# Side chains at the interface of a minibinder and a MoaD/ThiS family protein

The target is a MoaD/ThiS family protein from Nitrospirota, possibly a single domain of it.

Target sequence: MITIRVYGQTLLSCVEDPEIQCELDRPVLTVRDLLEAQADRLGSNILEFMRKSELLVTVNQKVSTLETKVKDGDVVKLTHQFHPQHDGALWHNP

Starting minibinder: SYADARVRPYTRQVEDKGRTVTAWVFDLVLADGTVLARGQAVSPEDAARMMVSMYEIAEVYRDNQ

Backbone model:
């Protein structure tokens, strides 16, 4: 069982349920694979943010990426991370 | 622990394509001054969106304690 939690009003406005639990249907999945598999429950707006690289992802309280592998019992948290279009804009995460 | 993470907004002068411009900066900081994340924008429109995003990100960091 993997838990997906959605944080922040930007993403919360796009989902009916801010927390969903899902089963793995294969032994190795990335966060990207998980979110694509749950597209019907998450909705098209969340997937669009994923495609625009505007999702901040944590797995088990660690800042992660869409390529991080998930396993049974993991908690995946999603938040909107605005991606500025202007050249002088920067993001730094630890 | 990230339980005391907060957003610290400020401005500074930065170089952008050879010009000095005002940047809006949003630090996500701990009480001891550690900067967990930083967003910077050089337009008011991007700054407004960056600020909202940084406050939302702070919620996740505080929950990740």
């Amino acid at each position: 069982m993997i838990t997906i939690r959605v944080y922040g009003q930007t993403l919360l406005s796009c989902v009916e349920d801010p927390e969903i639990q899902c089963e793995l249907d294969r032994p190795v999945l990335t966060v990207r694979d998980l979110l694509e598999a749950q597209a019907d429950r998450l909705g098209s707006n969340i997937l669009e943010f994923m495609r625009k690289s505007e999702l901040l992802v944590t797995v088990n309280q660690k800042v992660s990426t869409l390529e991080t592998k998930v396993k049974d019992g993991d908690v995946v948290k999603l938040t909107h991370q605005f991606h500025p279009q202007h050249d002088g804009a920067l993001w730094h995460n630890p | 622990s990230y339980a005391d993470a907060r957003v610290r907004p400020y401005t500074r002068q930065v170089e952008d394509k050879g010009r000095t411009v005002t940047a809006w900066v949003f630090d996500l900081v701990l009480a001891d001054g550690t900067v967990l994340a930083r967003g910077q924008a050089v337009s008011p429109e991007d700054a407004a969106r960056m600020m909202v995003s940084m406050y939302e990100i702070a919620e996740v960091y505080r929950d990740n304690q």

All structures and binding effects described here are inferred by computation, and none has been observed experimentally.

## The pairing strand and the C-terminal tail

For the binder substitution Q40N, the predicted outcome is a large loss of affinity. Q40 lies on the binder's third strand, where its backbone pairs with target L90, and it also hydrogen-bonds to the backbone of target G88. Asparagine keeps the amide but is one methylene shorter, so the position may depend on glutamine's particular length and shape. The mutant cannot be placed reliably on the target, which leaves us unable to say which contact fails. The starting sequence remains the working design.

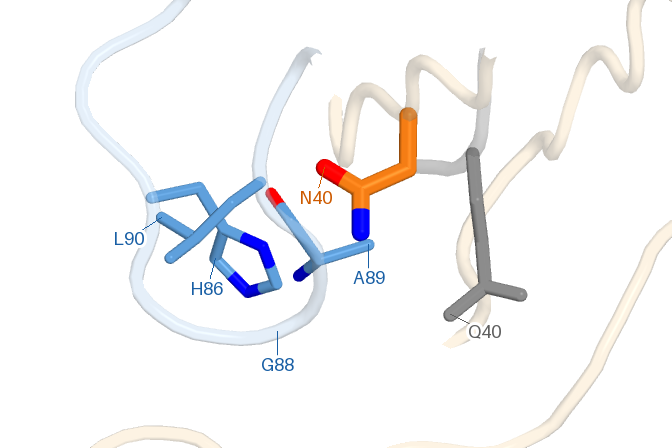
Binder Q40N, with the old side chain in gray, the new one in orange, and target H86, G88, A89 and L90 in blue. In every panel, a dashed line is a polar contact in that particular model; the text follows the consensus of the predictions, so the two can differ.

The N64D form of the binder is predicted to grip the target more tightly. Just past the end of the binder's helix, N64 rests against target Q61 and hydrogen-bonds to target K77. Aspartate, nearly identical in shape, keeps the first contact and turns the second into a salt bridge, which is the likely source of the gain. Nearby, binder V60 now meets the same lysine, and binder E59 finds a hydrogen bond to the backbone of target G8. N64D is carried forward in the working design.

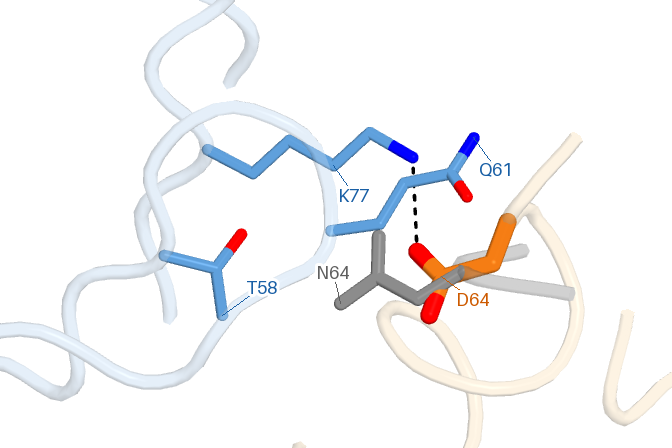
Binder N64D beside target T58, Q61 and K77.

## Around the target's 82–88 loop

The D16E mutant is classed by the prediction as affinity-reducing. D16, on the binder's first strand, only grazes target G88, and the longer glutamate merely brushes target D87 as well. The clearer changes are far away: binder D64 loses target Q61 and its salt bridge to target K77, which bonds instead to the backbone of binder Q65, and binder E56 no longer leans on target T10. Nothing local explains those shifts. D16 stays.

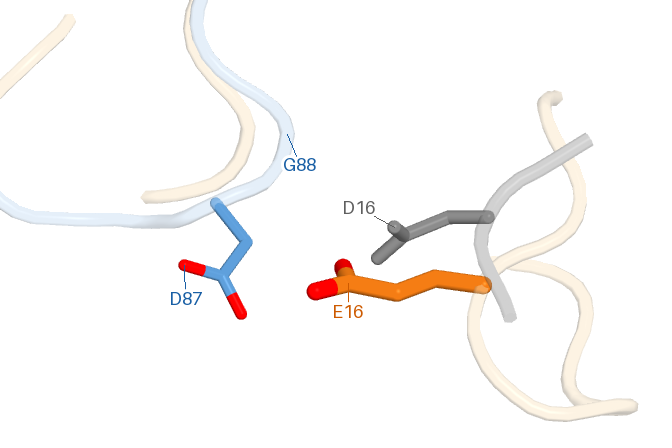
Binder D16E near target D87 and G88.

D46G leaves the computed affinity greatly diminished relative to the working design. Near the start of the binder's helix, D46 nestles against target F82, P84 and H86 and hydrogen-bonds to the backbone of target Q85 and H86. Glycine retains only a glancing touch on target F82, while binder S43 and M50 lose target H86 and P84, respectively. The aspartate probably holds this loop in place, and glycine may also loosen the helix. The substitution is dropped.

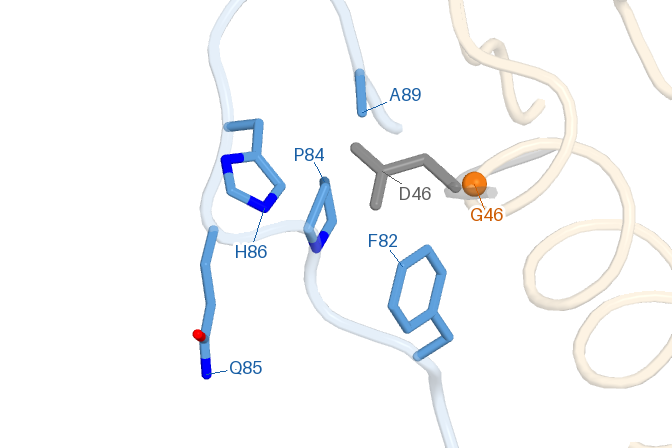
Binder D46G with target F82, P84, Q85, H86 and A89.

With K17N in place, the target is predicted to be engaged far worse than by the working design. K17 reaches from a binder loop to lie along target D87 and form a salt bridge with it. Asparagine, short and neutral, makes no lasting contact, and binder Q40 also loses its packing against target L90. Both reach and positive charge seem to matter, although this mutant cannot separate them. The lysine is kept.

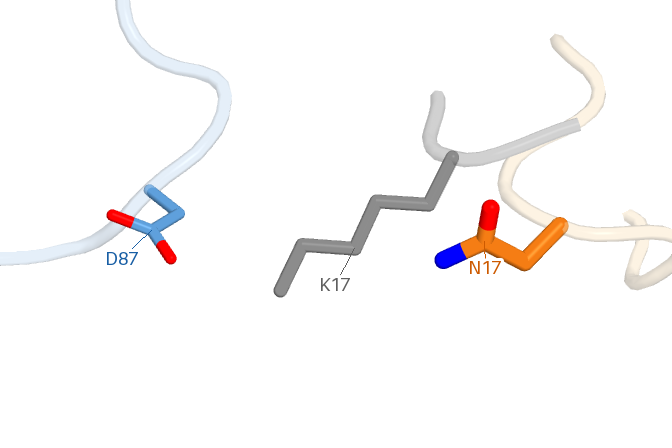
Binder K17N opposite target D87.

## The face of the helix

For M50W, the prediction is a large loss of affinity. Binder M50 fits among the rings of target F82, P84 and W91, a nonpolar setting well suited to a flexible thioether chain. The tryptophan mutant yields no trustworthy bound arrangement. Most likely the rigid indole is too bulky for the space, however hydrophobic it is. Methionine stays.

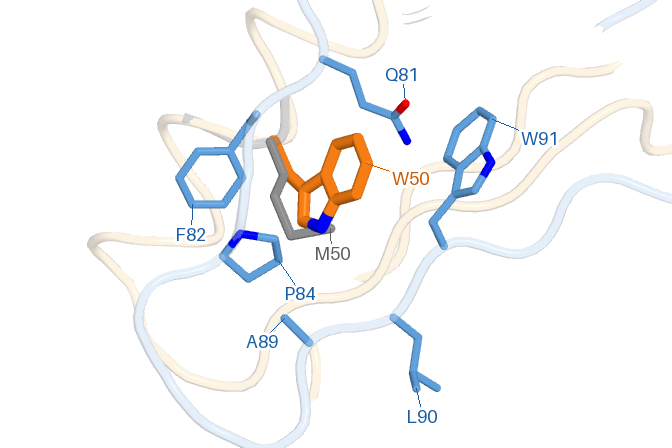
Binder M50W among target residues including F82, P84 and W91.

The E56K form is expected to hold the target far less tightly. Binder E56 sits against target G8 and T10, hydrogen-bonding to the backbone of target Q9 and T10 and to the threonine's hydroxyl. A carboxylate suits the start of a helical turn like this, where backbone NH groups are exposed. Lysine cannot accept those bonds and brings the opposite charge, which plausibly explains why no convincing complex emerges. The working design keeps E56.

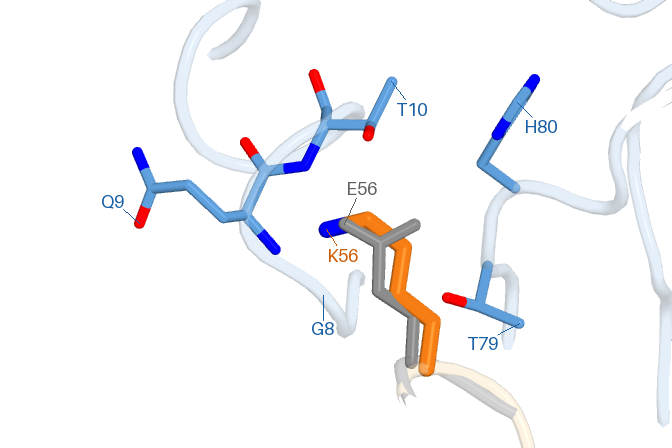
Binder E56K laid onto the earlier design's pose, with target G8, Q9, T10, T79 and H80.

## The third strand, its approach and the tail

L36E classifies as strongly affinity-reducing in the prediction. On the binder's third strand, L36 just skims target N93 and P94. Glutamate actually makes closer contact with that proline, while binder S43 loses target H86, and these changes hardly account for so large an effect. Leucine may be supporting the binder's own fold in a way that a charged, poorer strand former cannot. It is retained.

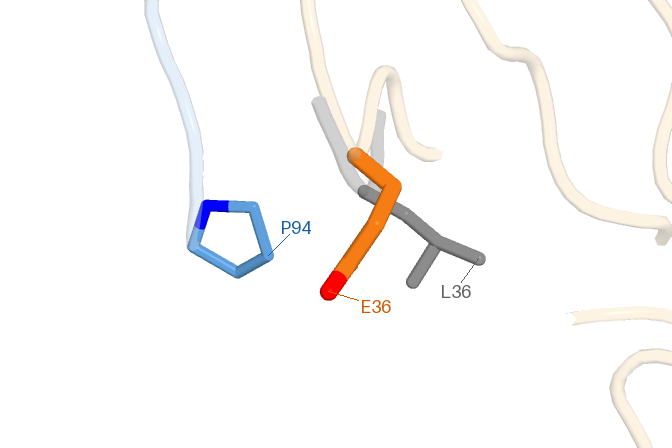
Binder L36E next to target P94.

With D64H, predicted affinity falls far below that of the working design. Histidine still rests on target Q61 and adds a backbone hydrogen bond to it, but the salt bridge to target K77 disappears, as does the packing of binder E56 against target T10. This suggests that negative charge near the lysine is worth more than extra contact with the glutamine. D64 stays.

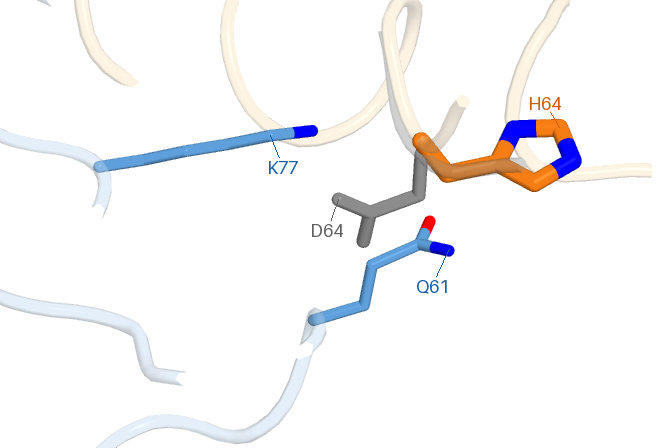
Binder D64H with target Q61 and K77.

Once Q40R is introduced, the modelled binder engages the target far worse. Locally, all looks well: arginine preserves glutamine's backbone pairing and packing with target L90 and adds a hydrogen bond to the backbone of target G88. Along the helix, however, binder M50 loses target P84, binder S53 loses its bond to the backbone of target H80, and binder E56 loses its packing on target T10. The larger, charged residue may shift how the whole binder sits. Glutamine, preferred to both a shorter and a longer side chain, remains.

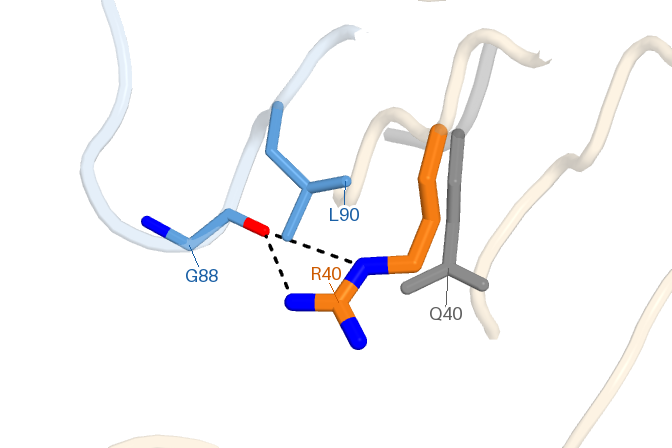
Binder Q40R alongside target G88 and L90.

The computed outcome of A37G is a large loss of affinity. Alanine and glycine at this binder position both make only faint contact with target H92, N93 and P94, so the contacts offer no explanation. Glycine may make the strand too flexible just beside binder R38, whose backbone pairs with target H92. Alanine is kept.

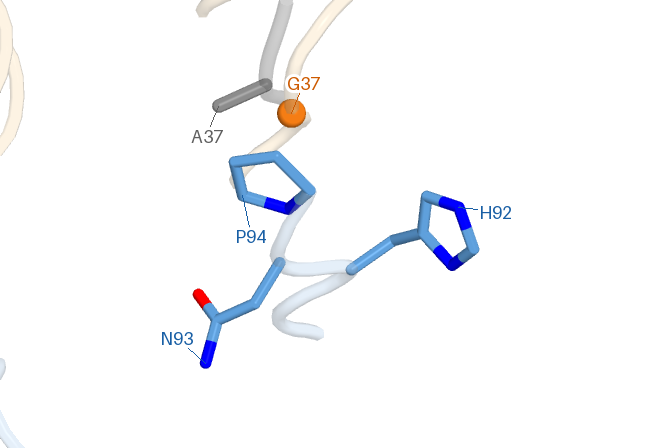
Binder A37G near target H92, N93 and P94.

The V35I form is predicted to grip more tightly than the working design. In the binder loop leading into the third strand, neither valine nor isoleucine has a persistent target contact. The only interface change is that binder S53 loses its hydrogen bond to the backbone of target H80, which does not explain a gain. Perhaps the extra carbon improves packing within the binder. V35I joins N64D in the working design.

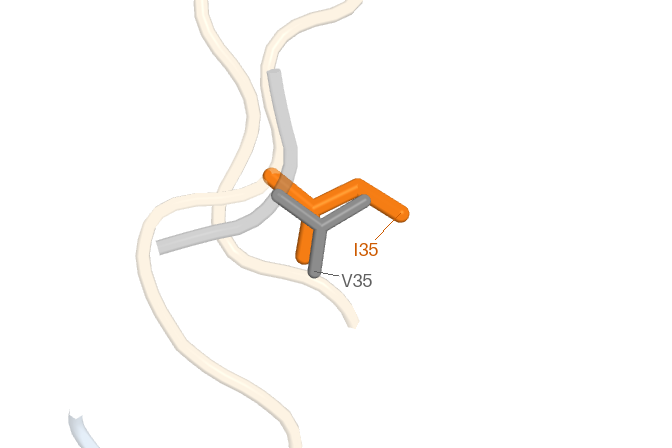
Binder V35I, with no target residue close enough to be drawn.

The reversion D64N is predicted to be strongly affinity-reducing. Asparagine hydrogen-bonds to target T58 and K77 and lies against target T58 and Q61, but it gives up aspartate's salt bridge. Contacts also shuffle elsewhere: binder Y61 gains target V63, for example, while binder M50 and I57 lose target F82 and T79, respectively. Aspartate now outperforms asparagine with either residue at binder position 35, which strengthens the case for the charge pair. D64 is retained.

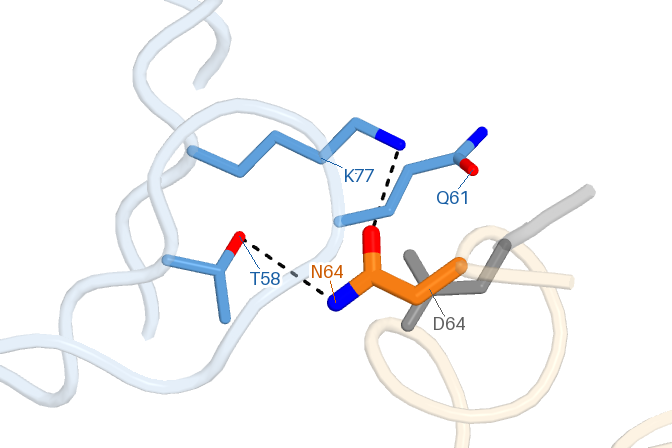
Binder D64N beside target T58, Q61 and K77.

## Facing target H86 and W91

For S43R, computed affinity is diminished against the working design. S43, in the loop before the binder's helix, touches target H86, and arginine adds a hydrogen bond to that contact. Yet binder D46 loses its packing on the histidine and its bonds to the backbone of target Q85 and H86. Arginine appears to displace better interactions than it supplies, despite contacts gained by binder A37 and S53. Serine stays.

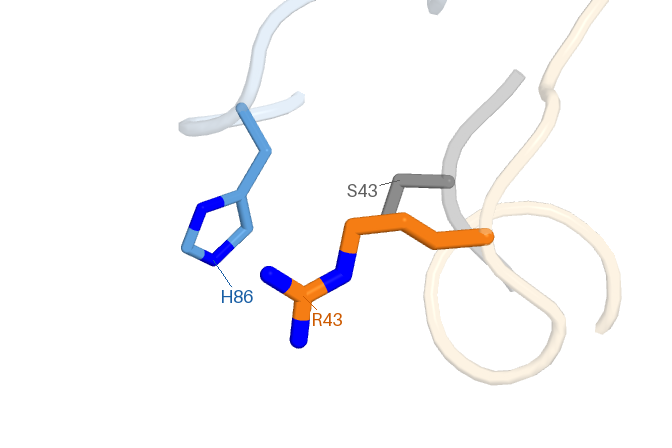
Binder S43R next to target H86.

With A37K in place, engagement of the target is predicted to be worse. Where alanine scarcely reaches the target, lysine hydrogen-bonds to target Q81 and N93 and lies against target W91. Binder D46 and S53 gain contacts too, but binder Q40, S43 and D46 lose their packing against target L90, H86 and P84, respectively. Making room for lysine probably disturbs the neighbouring fit, and it is not carried forward.

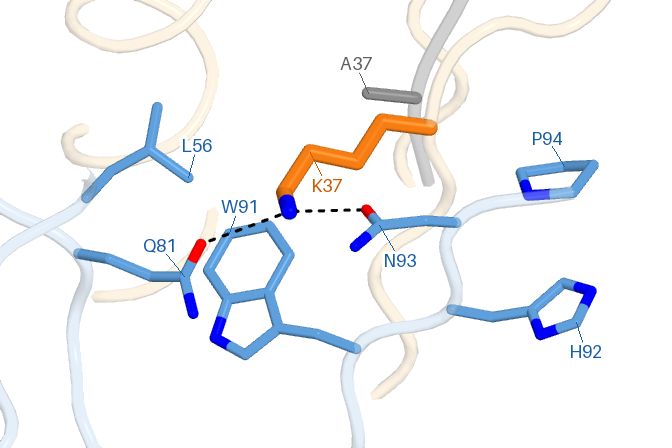
Binder A37K among target residues including Q81, W91 and N93.

G39K brings a large predicted loss of affinity. Binder G39 lies between the pairing residues of the third strand, lightly touching target L90 and W91. Lysine instead brushes target Q81 and H83, and the backbone bond between binder Q40 and target L90 breaks. Binder V42 and S43 also lose target G88 and H86, respectively. A long side chain here seems to wedge the strands apart, so glycine remains.

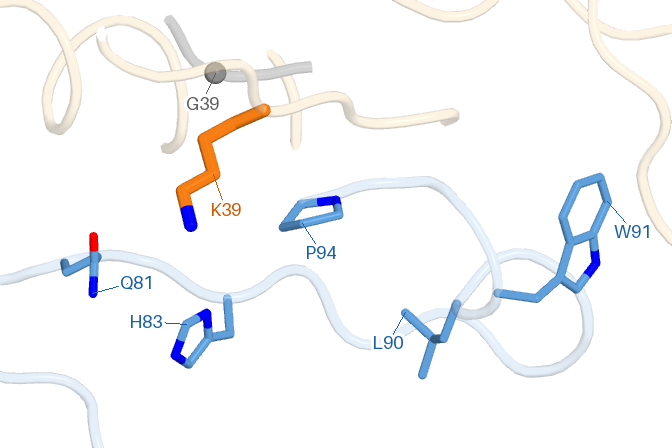
Binder G39K with target Q81, H83, L90, W91 and P94.

The A37I form is modelled as gripping far less tightly. Isoleucine trades alanine's faint contacts for packing against target W91, and binder S53 regains its bond to the backbone of target H80. However, binder M50 loses target F82, and binder D63 loses its salt bridge to target K77. Since glycine, lysine and isoleucine all fare worse, alanine may offer a balance of backbone restraint and small size. It stays.

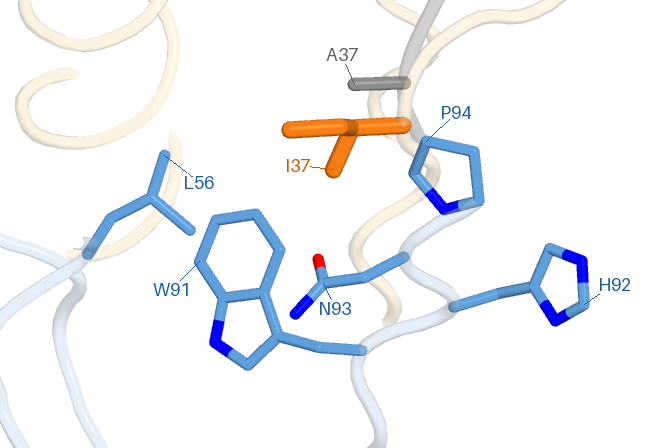
Binder A37I with target L56, W91, H92, N93 and P94.

The prediction classes E45T as affinity-reducing. Neither residue, near the start of the binder's helix, keeps a contact with the target, and the return of the bond from binder S53 to the backbone of target H80 does not explain a loss. The cost may be internal, since glutamate suits a helix's first turn better than a β-branched residue generally does. E45 is kept.

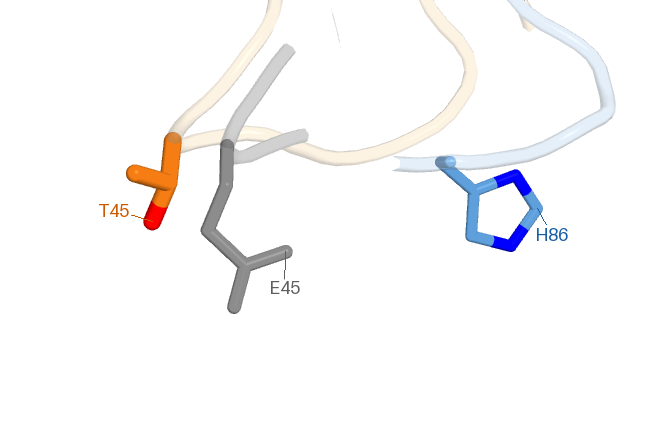
Binder E45T in the vicinity of target H86.

## The interface as a whole

The best design overall is V35I+N64D. Its predicted binding is far better than that of the starting design, and its interface is modelled with confidence.

Final sequence: SYADARVRPYTRQVEDKGRTVTAWVFDLVLADGTILARGQAVSPEDAARMMVSMYEIAEVYRDDQ

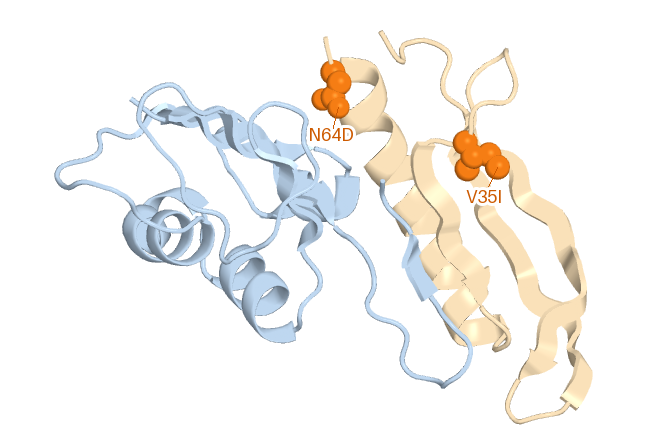
The final complex, with the target in pale blue, the binder in pale orange, and the V35I+N64D side chains as orange spheres.

The predictions favor a binder that pairs a strand with the target and lays a helix beside it. On the strand, the backbones of binder R38 and Q40 bond to target H92 and L90, with alanine preferred at binder position 37, glycine at 39 and glutamine at 40. On the helix, flexible, nonpolar binder M50 fits target F82, P84 and W91. Binder M54, I57 and V60 extend that hydrophobic face, though no mutant tests them.

Around this centre, the predictions favor precisely placed charges: binder K17 for target D87, binder D46 for the backbone of target Q85 and H86, binder E56 for target Q9 and T10, and binder D64, alongside D63, for target K77. Binder I35, L36 and E45 are also preferred despite little or no target contact, possibly because they support the fold.

What the predictions disfavor is removing or reversing those charges, putting glycine at binder position 37 or 46, and adding bulk at binder positions 37, 39, 40, 43 or 50. On this target, a larger side chain that wins a new contact often costs established ones elsewhere.